Antibody variants against a small protein of Haemophilus phage HP1

The starting design is an antibody Fv that rests its heavy-chain loops on a largely helical face of its target, the uncharacterized 12.7 kDa protein in the lys 3' region of Haemophilus phage HP1. Every structure and binding outcome described here comes from computational prediction, not measurement.

Target sequence: MEKLYLDLLITGEDITLDSGNQPLICDNRISIAQDIKHAILESGLATQLIAERSRILRRDIILQMVLLVEEDVRLIPGTVSISEERLGQLFITAETYEFGRLDELELRLNE

Starting design: VH: QVQLVQSGAEVKKPGSSVKVSCKASGGIFISRPFHWVRQAPGQGLEWIGRIFPISDNTNYNQKFKGRATITADKSTSTAYMELSSLRSEDTAVYYCARELNLKVRAFAYWGQGTLVTVSS VL: QIQLTQSPSSLSASVGDRVTITCSASSSINLIYWYQQKPGKAPKAWIYYTSNLQSGVPSRFSGSGSGTDYTLTISSLQPEDFATYYCQQYSEDSVTFGGGTKVEIK

Modelled complex:
Amino acid sequence: MEKLYLDLLITGEDITLDSGNQPLICDNRISIAQDIKHAILESGLATQLIAERSRILRRDIILQMVLLVEEDVRLIPGTVSISEERLGQLFITAETYEFGRLDELELRLNE
Amino acid sequence: QVQLVQSGAEVKKPGSSVKVSCKASGGIFISRPFHWVRQAPGQGLEWIGRIFPISDNTNYNQKFKGRATITADKSTSTAYMELSSLRSEDTAVYYCARELNLKVRAFAYWGQGTLVTVSS
Amino acid sequence: QIQLTQSPSSLSASVGDRVTITCSASSSINLIYWYQQKPGKAPKAWIYYTSNLQSGVPSRFSGSGSGTDYTLTISSLQPEDFATYYCQQYSEDSVTFGGGTKVEIK
Repeated sequence: MEKLYLDLLITGEDITLDSGNQPLICDNRISIAQDIKHAILESGLATQLIAERSRILRRDIILQMVLLVEEDVRLIPGTVSISEERLGQLFITAETYEFGRLDELELRLNE
Repeated sequence: QVQLVQSGAEVKKPGSSVKVSCKASGGIFISRPFHWVRQAPGQGLEWIGRIFPISDNTNYNQKFKGRATITADKSTSTAYMELSSLRSEDTAVYYCARELNLKVRAFAYWGQGTLVTVSS
Repeated sequence: QIQLTQSPSSLSASVGDRVTITCSASSSINLIYWYQQKPGKAPKAWIYYTSNLQSGVPSRFSGSGSGTDYTLTISSLQPEDFATYYCQQYSEDSVTFGGGTKVEIK
């Protein structure tokens, strides 16, 4: 889909559109995953998480990330899960209506 | 359907401040940023800044940094823009706007606008 | 900060004419948005991601471009197309609008 290549612009990194707006990739799971990462980073929640030392407050920030992501109408409500395996390492899972379950997404903060 | 309703017109003197409100209804308030845009009479659109209500993260046009303060109240689904040290050139219609969704960042929802007149 | 320059600043055209509005960026960008604004009203999102029409936008409108040069085209101008059109870029943490192009139908 033409929108798949546009989704690759999440973090301000440039892509070159193929001639005639043809997508370079046809897997919409990849574009949804990039939209999720971009939304979390753009919101500033990742920055807040890095700065927060309270386990209770870190859990609240992660819940806010889940709520932010679940607003995406492409995702099945209640299937978004975000866990922090170690400080600054997030793993995100979700199921989509059209493309099945996303591969587990890793978001490394701070580096 | 998302609606944005802004506070009423204001007349202010130079050197004072104004705080414009934008109440959102008919949708989820927290996930997409709210933007403030102004338009002086007969002029184009000028972006002031944005806020992400979920995090209170803000970004400002450099021109307004130090004078503009954008806040949000999640409990009332209301965004605010305060502009201090008003000058006559700040006379404009001030709009709030919200992005469509995570994928499409176009400003799809707009308030009706708030006229702020700065005159002595 | 990226500057957007729209051309022309205003134009007059007849119903049925093909109208082209340009938007030039001061440095390369990946995509652009377009807004339509009628007098006394808030702007409306019109074209997103350079070429995609918002819901309800007539098919006579199209957008194209890449790099620094972008266009909005109206293939056959209609009386309801009288408005000012703004381009917009949206970088990671800032937004810039073009100066606008006022379209008059005469």

Numbering runs sequentially along each chain. Antibody residues are marked heavy or light, and unmarked residues belong to the target.

Heavy R50 and heavy R105 form salt bridges with E42, while heavy I28 and heavy S31 meet E71. Heavy I54 lies against L45, Q64 and L68, and heavy S55 hydrogen-bonds to Q48 and the S43 backbone.

The first candidate is heavy S31T+F52W+L102R. Beforehand, the serine hydrogen-bonds to E71, the phenylalanine touches E42 and S43, and the leucine touches A39 and D72. The result is a large predicted gain, and this becomes the current lead. In a shifted pose, heavy T31 reaches L67 and L68, and heavy W52 adds A39, L68 and a hydrogen bond to E42. Heavy R102 bonds to the L68 backbone and, like heavy R32, now pairs with E71. Fuller packing and charge pairing probably help, though their shares cannot be separated.

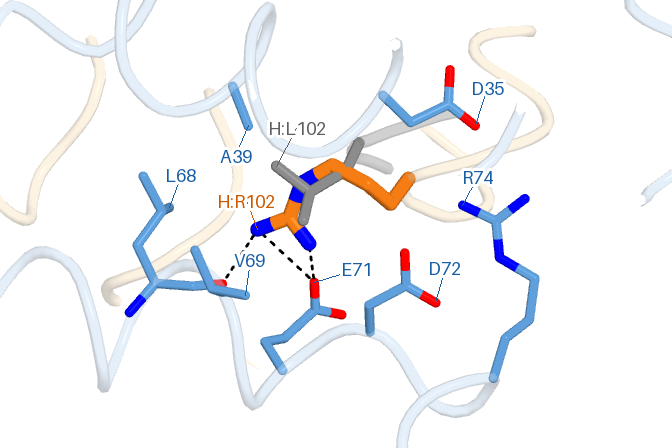
Heavy L102R near A39, L68, E71 and D72, with the old side chain gray, the new one orange and target residues blue. Throughout, dashed lines are the polar contacts of just the one model drawn; the text goes by what most predictions agree on, which may be fewer bonds.

Heavy T31S+R102L+K103R restores two starting residues, giving up the threonine on L67 and the arginine paired with E71, and replaces a lysine paired with D27. The score is about level, so the current lead stays. Heavy L102 keeps A39 and D72, and heavy R103 pairs with D35 as the pose moves. The E71 salt bridges look dispensable in this setting, which hints, without proving, that the retained heavy W52 matters.

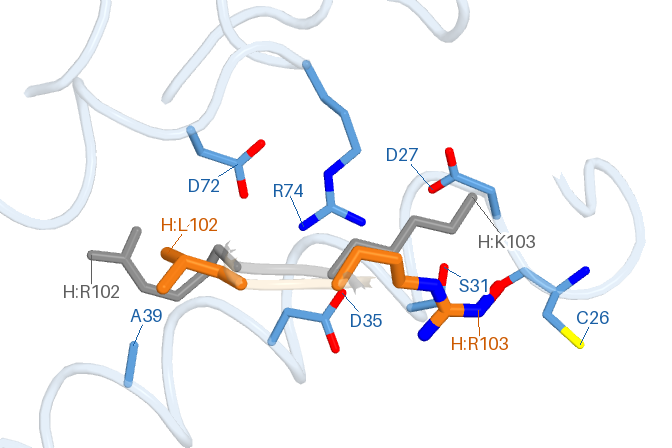
Heavy K103R and R102L near D35, A39, D72 and R74, with the old binder laid onto the new pose.

Heavy R50N alters just one residue, an arginine salt-bridged to E42. This change is predicted to be harmful. The shorter, neutral asparagine finds no lasting contact, the pose moves, and heavy W52 loses its hydrogen bond to E42. A long, positive side chain here probably helps anchor the antibody.

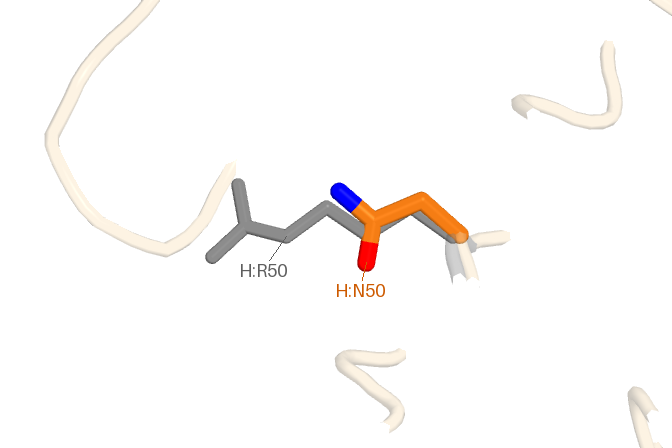
Heavy R50N, with the old binder laid onto the new pose and no target residue close enough to draw.

In heavy I28H+T31W+K103L, the outgoing isoleucine touches E71, the threonine touches L67, L68 and E71, and the lysine meets I25, D27 and R74. The candidate is far inferior by the score. It cannot be placed reliably on the target, so contacts offer no explanation. Crowding by tryptophan in a small residue's place is one possibility.

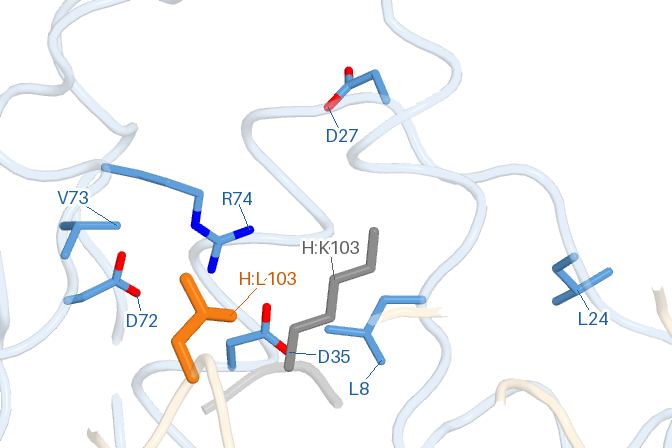
Heavy K103L with L24, D27, D35 and R74.

Heavy N57Q+R102Y+R105Q replaces an asparagine bonded to the E42 backbone and the arginines paired with E71 and E42. A large predicted loss follows, and the binding geometry is left uncertain. Removing two positive charges from an acidic site may be costly, but no single change can be blamed.

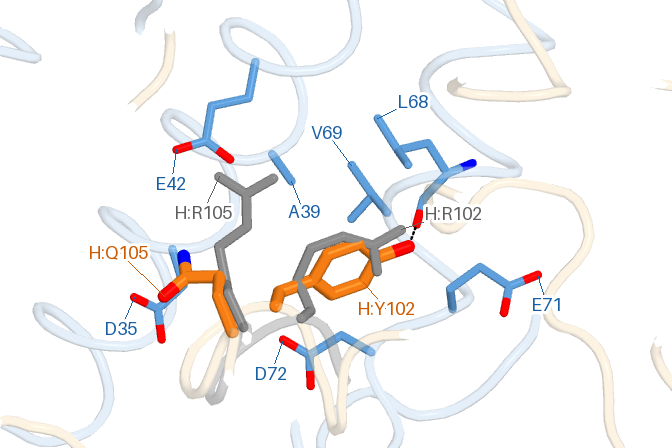
Heavy R102Y and R105Q with A39, E42, E71 and D72.

Next comes heavy R102Y+K103R with light Y49K. The old heavy residues pair with E71 and D27 respectively, and light Y49 leans on L24 and I25. By the score, the candidate is inferior. Yet in its altered pose heavy Y102 hydrogen-bonds to V69 and D72, heavy R103 pairs with D14 and D18, and light K49 pairs with D35. These bonds may not repay the loss of packing at L67, E71 and E42.

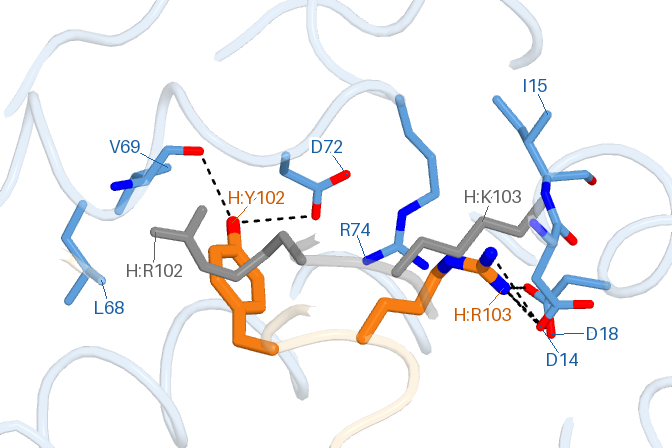
Heavy R102Y and K103R with D14, D18, V69 and D72.

Heavy K103R alone exchanges the lysine that pairs with D27 and lies against R74. It is predicted to be harmless but no improvement, and is not kept. The pose shifts, and the arginine meets Y5, L8 and target S31. It also sits near the positive R74, which may offset any benefit.

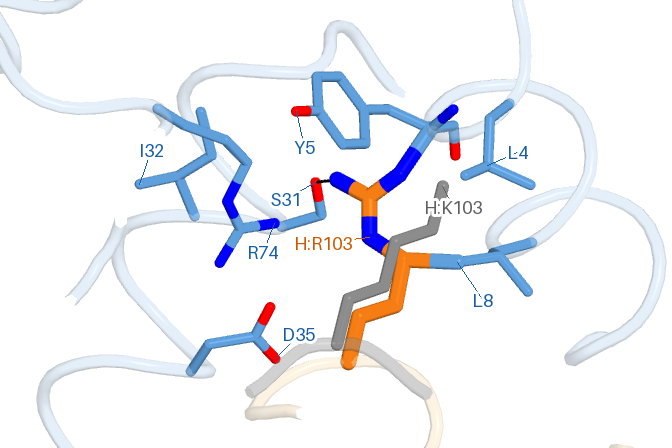
Heavy K103R with target residues Y5, L8, S31 and R74.

Light E92F changes a glutamate that has no stable partner on the target. This candidate is superior by the score and becomes the current lead. Light F92 settles against Y5, L9, L41 and E42, and light Y90 comes to rest on E42, although heavy W52 gives up some contact. The ring probably covers a hydrophobic patch, and removing a negative charge near E42 may also help.

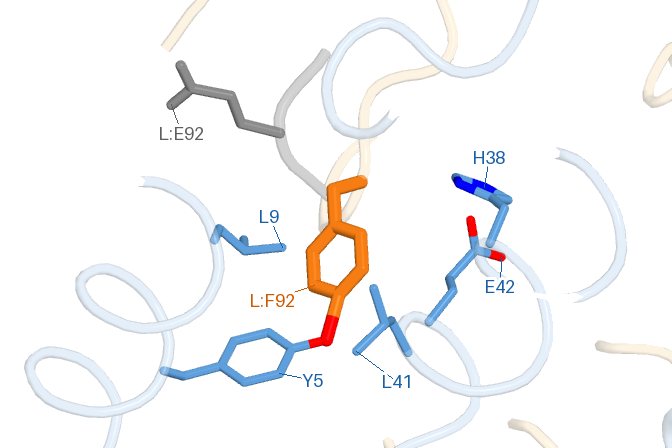
Light E92F with Y5, L9, L41 and E42.

Heavy I54R comes together with light L31T+Y90R. Heavy I54 sits on L45, Q64 and L68, light L31 has no consistent contact, and light Y90 hydrogen-bonds to E42. The predicted loss is large, and no trustworthy pose emerges. Forcing a charge between target leucines is a plausible cause, but the light changes could contribute.

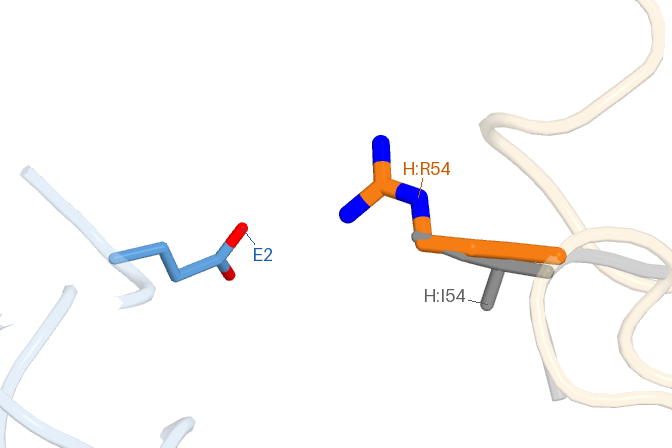
Heavy I54R with target E2, the old binder laid onto the new pose.

Heavy K103R is now tried on the current lead, where the lysine touches only R74. The score hardly moves, and lysine stays. The arginine gains a salt bridge to D27 but remains near the like charge of R74, while light Y90 lets go of E42. These effects may cancel.

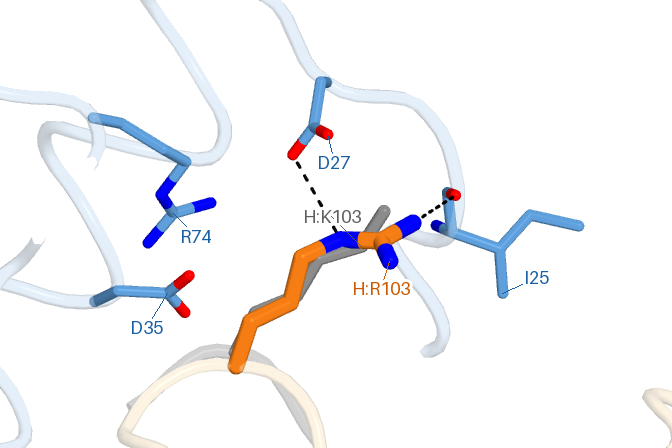
Heavy K103R with I25, D27, D35 and R74.

Heavy R102I with light N30S+F92Y replaces the arginine bonded to L68 and E71, an asparagine touching S19, and the phenylalanine on the Y5 and L41 patch. Together they are predicted to be harmful. Heavy I102 touches D35, A39 and D72 without polar bonds, light S30 bonds to the L17 backbone, and light Y92 moves to M1, E2 and Y5. Either site could be responsible, though the earlier tolerance of heavy L102 argues against lost charge as the whole story.

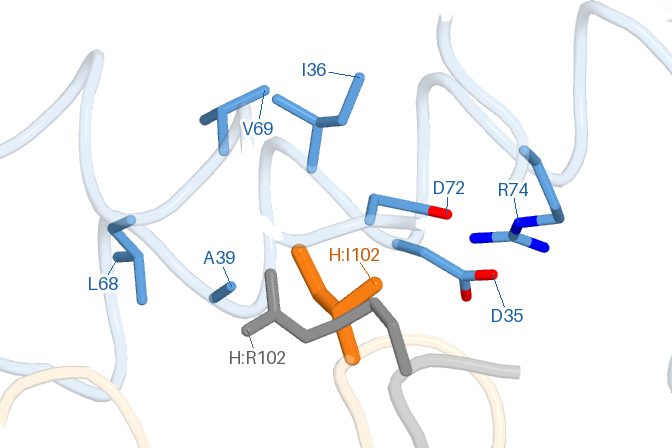
Heavy R102I with D35, A39, L68 and D72.

Light F92M puts a flexible chain in place of the ring lying on Y5, L9, L41 and E42. The change is predicted to be harmless, with no gain, so phenylalanine remains. In a shifted pose, methionine keeps L41 and E42 and adds H38. Hydrophobic character therefore seems sufficient here, without an aromatic ring.

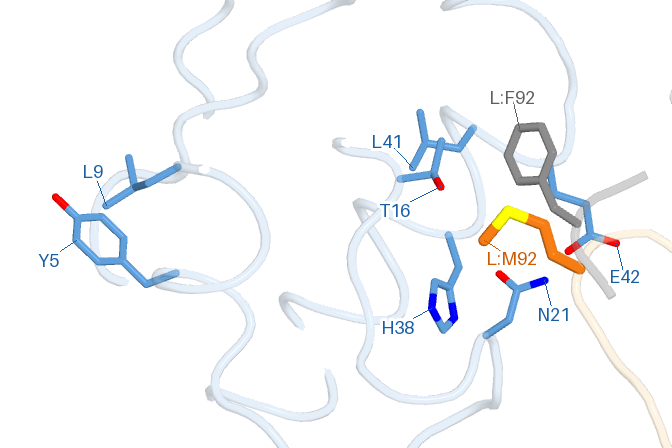
Light F92M with Y5, L9, H38, L41 and E42.

Heavy N57F+K103R with light F92Y alters the asparagine on the E42 to G44 stretch, the lysine beside R74, and the ring against Y5 and L41. Neither gain nor loss is predicted, and the current lead stands. Heavy F57 keeps S43 and G44 without the backbone bond, heavy R103 pairs with D35, and light Y92 turns to bond with N21 and H38. New contacts may be compensating for old ones.

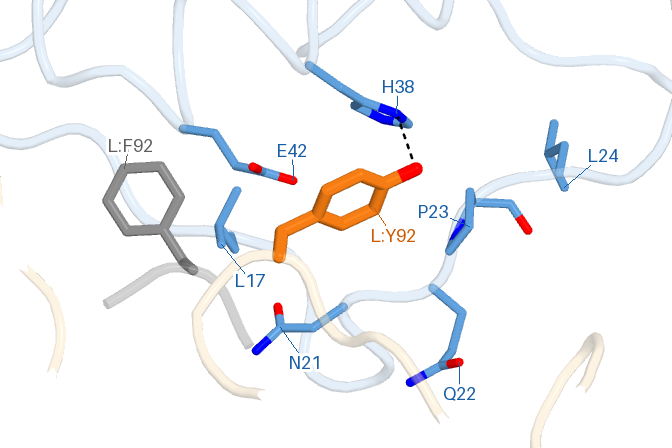
Light F92Y with L17, N21, H38 and E42.

Heavy I28T+N57V+R102I changes the isoleucine on E71, the asparagine bonded to the E42 backbone, and the arginine paired with E71. The outcome is a predicted loss. Heavy T28 only grazes E71, heavy V57 keeps S43 and G44, and heavy I102 lies on D35, A39 and D72. Heavy R32 also loses its E71 salt bridge. A looser overall hold on E71, or a poorer fit of isoleucine than leucine at heavy 102, could explain this.

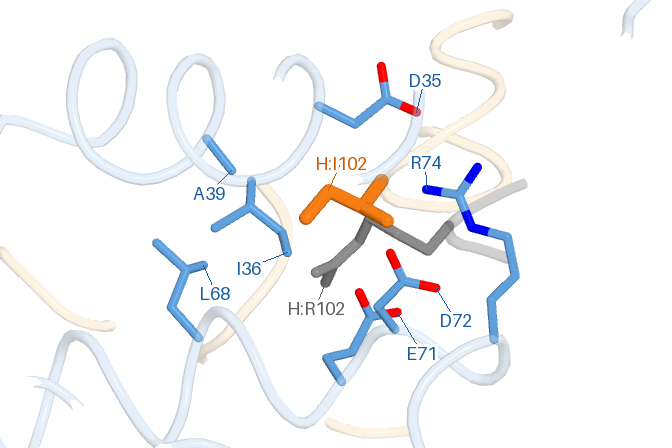
Heavy R102I with D35, A39, E71 and D72.

Heavy I28T+N57F with light L31G revisits the isoleucine on E71 and the asparagine bonded to E42, and trims a leucine with no regular partner. The candidate is slightly superior by the score and becomes the current lead. Heavy T28 touches E71, heavy F57 covers S43 and G44, and light G31 remains unengaged, while light Y90 leaves E42. The contacts do not clearly explain this small gain.

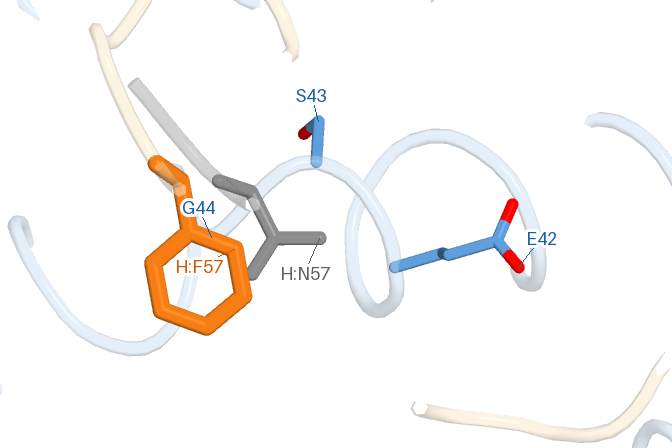
Heavy N57F with E42, S43 and G44.

That candidate is the best overall and far superior to the start by the score, with a confidently predicted interface. It carries heavy I28T+S31T+F52W+N57F+L102R and light L31G+E92F.

Final design: VH: QVQLVQSGAEVKKPGSSVKVSCKASGGTFITRPFHWVRQAPGQGLEWIGRIWPISDFTNYNQKFKGRATITADKSTSTAYMELSSLRSEDTAVYYCARELNRKVRAFAYWGQGTLVTVSS VL: QIQLTQSPSSLSASVGDRVTITCSASSSINGIYWYQQKPGKAPKAWIYYTSNLQSGVPSRFSGSGSGTDYTLTISSLQPEDFATYYCQQYSFDSVTFGGGTKVEIK

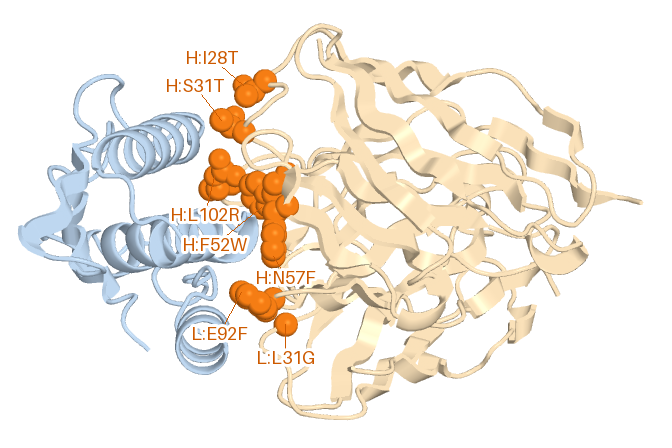
The whole final complex, target pale blue and binder pale orange, with side chains that differ from the start as orange spheres.

Against this target, the predictions favor positive charges facing its glutamates, with hydrophobic packing alongside. Heavy R50 and heavy R105 hold E42, the former supported by a single-change comparison, while heavy R32 and heavy R102 hold E71. Around L68, the best design uses a small residue at heavy 31, tryptophan at heavy 52 and an aliphatic residue at heavy 54. Light 92 does well with phenylalanine or methionine against L41. Heavy 103 accepts lysine or arginine, and heavy 57 accepts asparagine or phenylalanine.

The predictions disfavor swapping heavy R50 for a short neutral residue or leaving glutamate at light 92. With less certainty, because these changes appear only in combinations, they also argue against great bulk at heavy 31, a charge at heavy 54, isoleucine or tyrosine at heavy 102, and neutral residues at heavy 103 or heavy 105.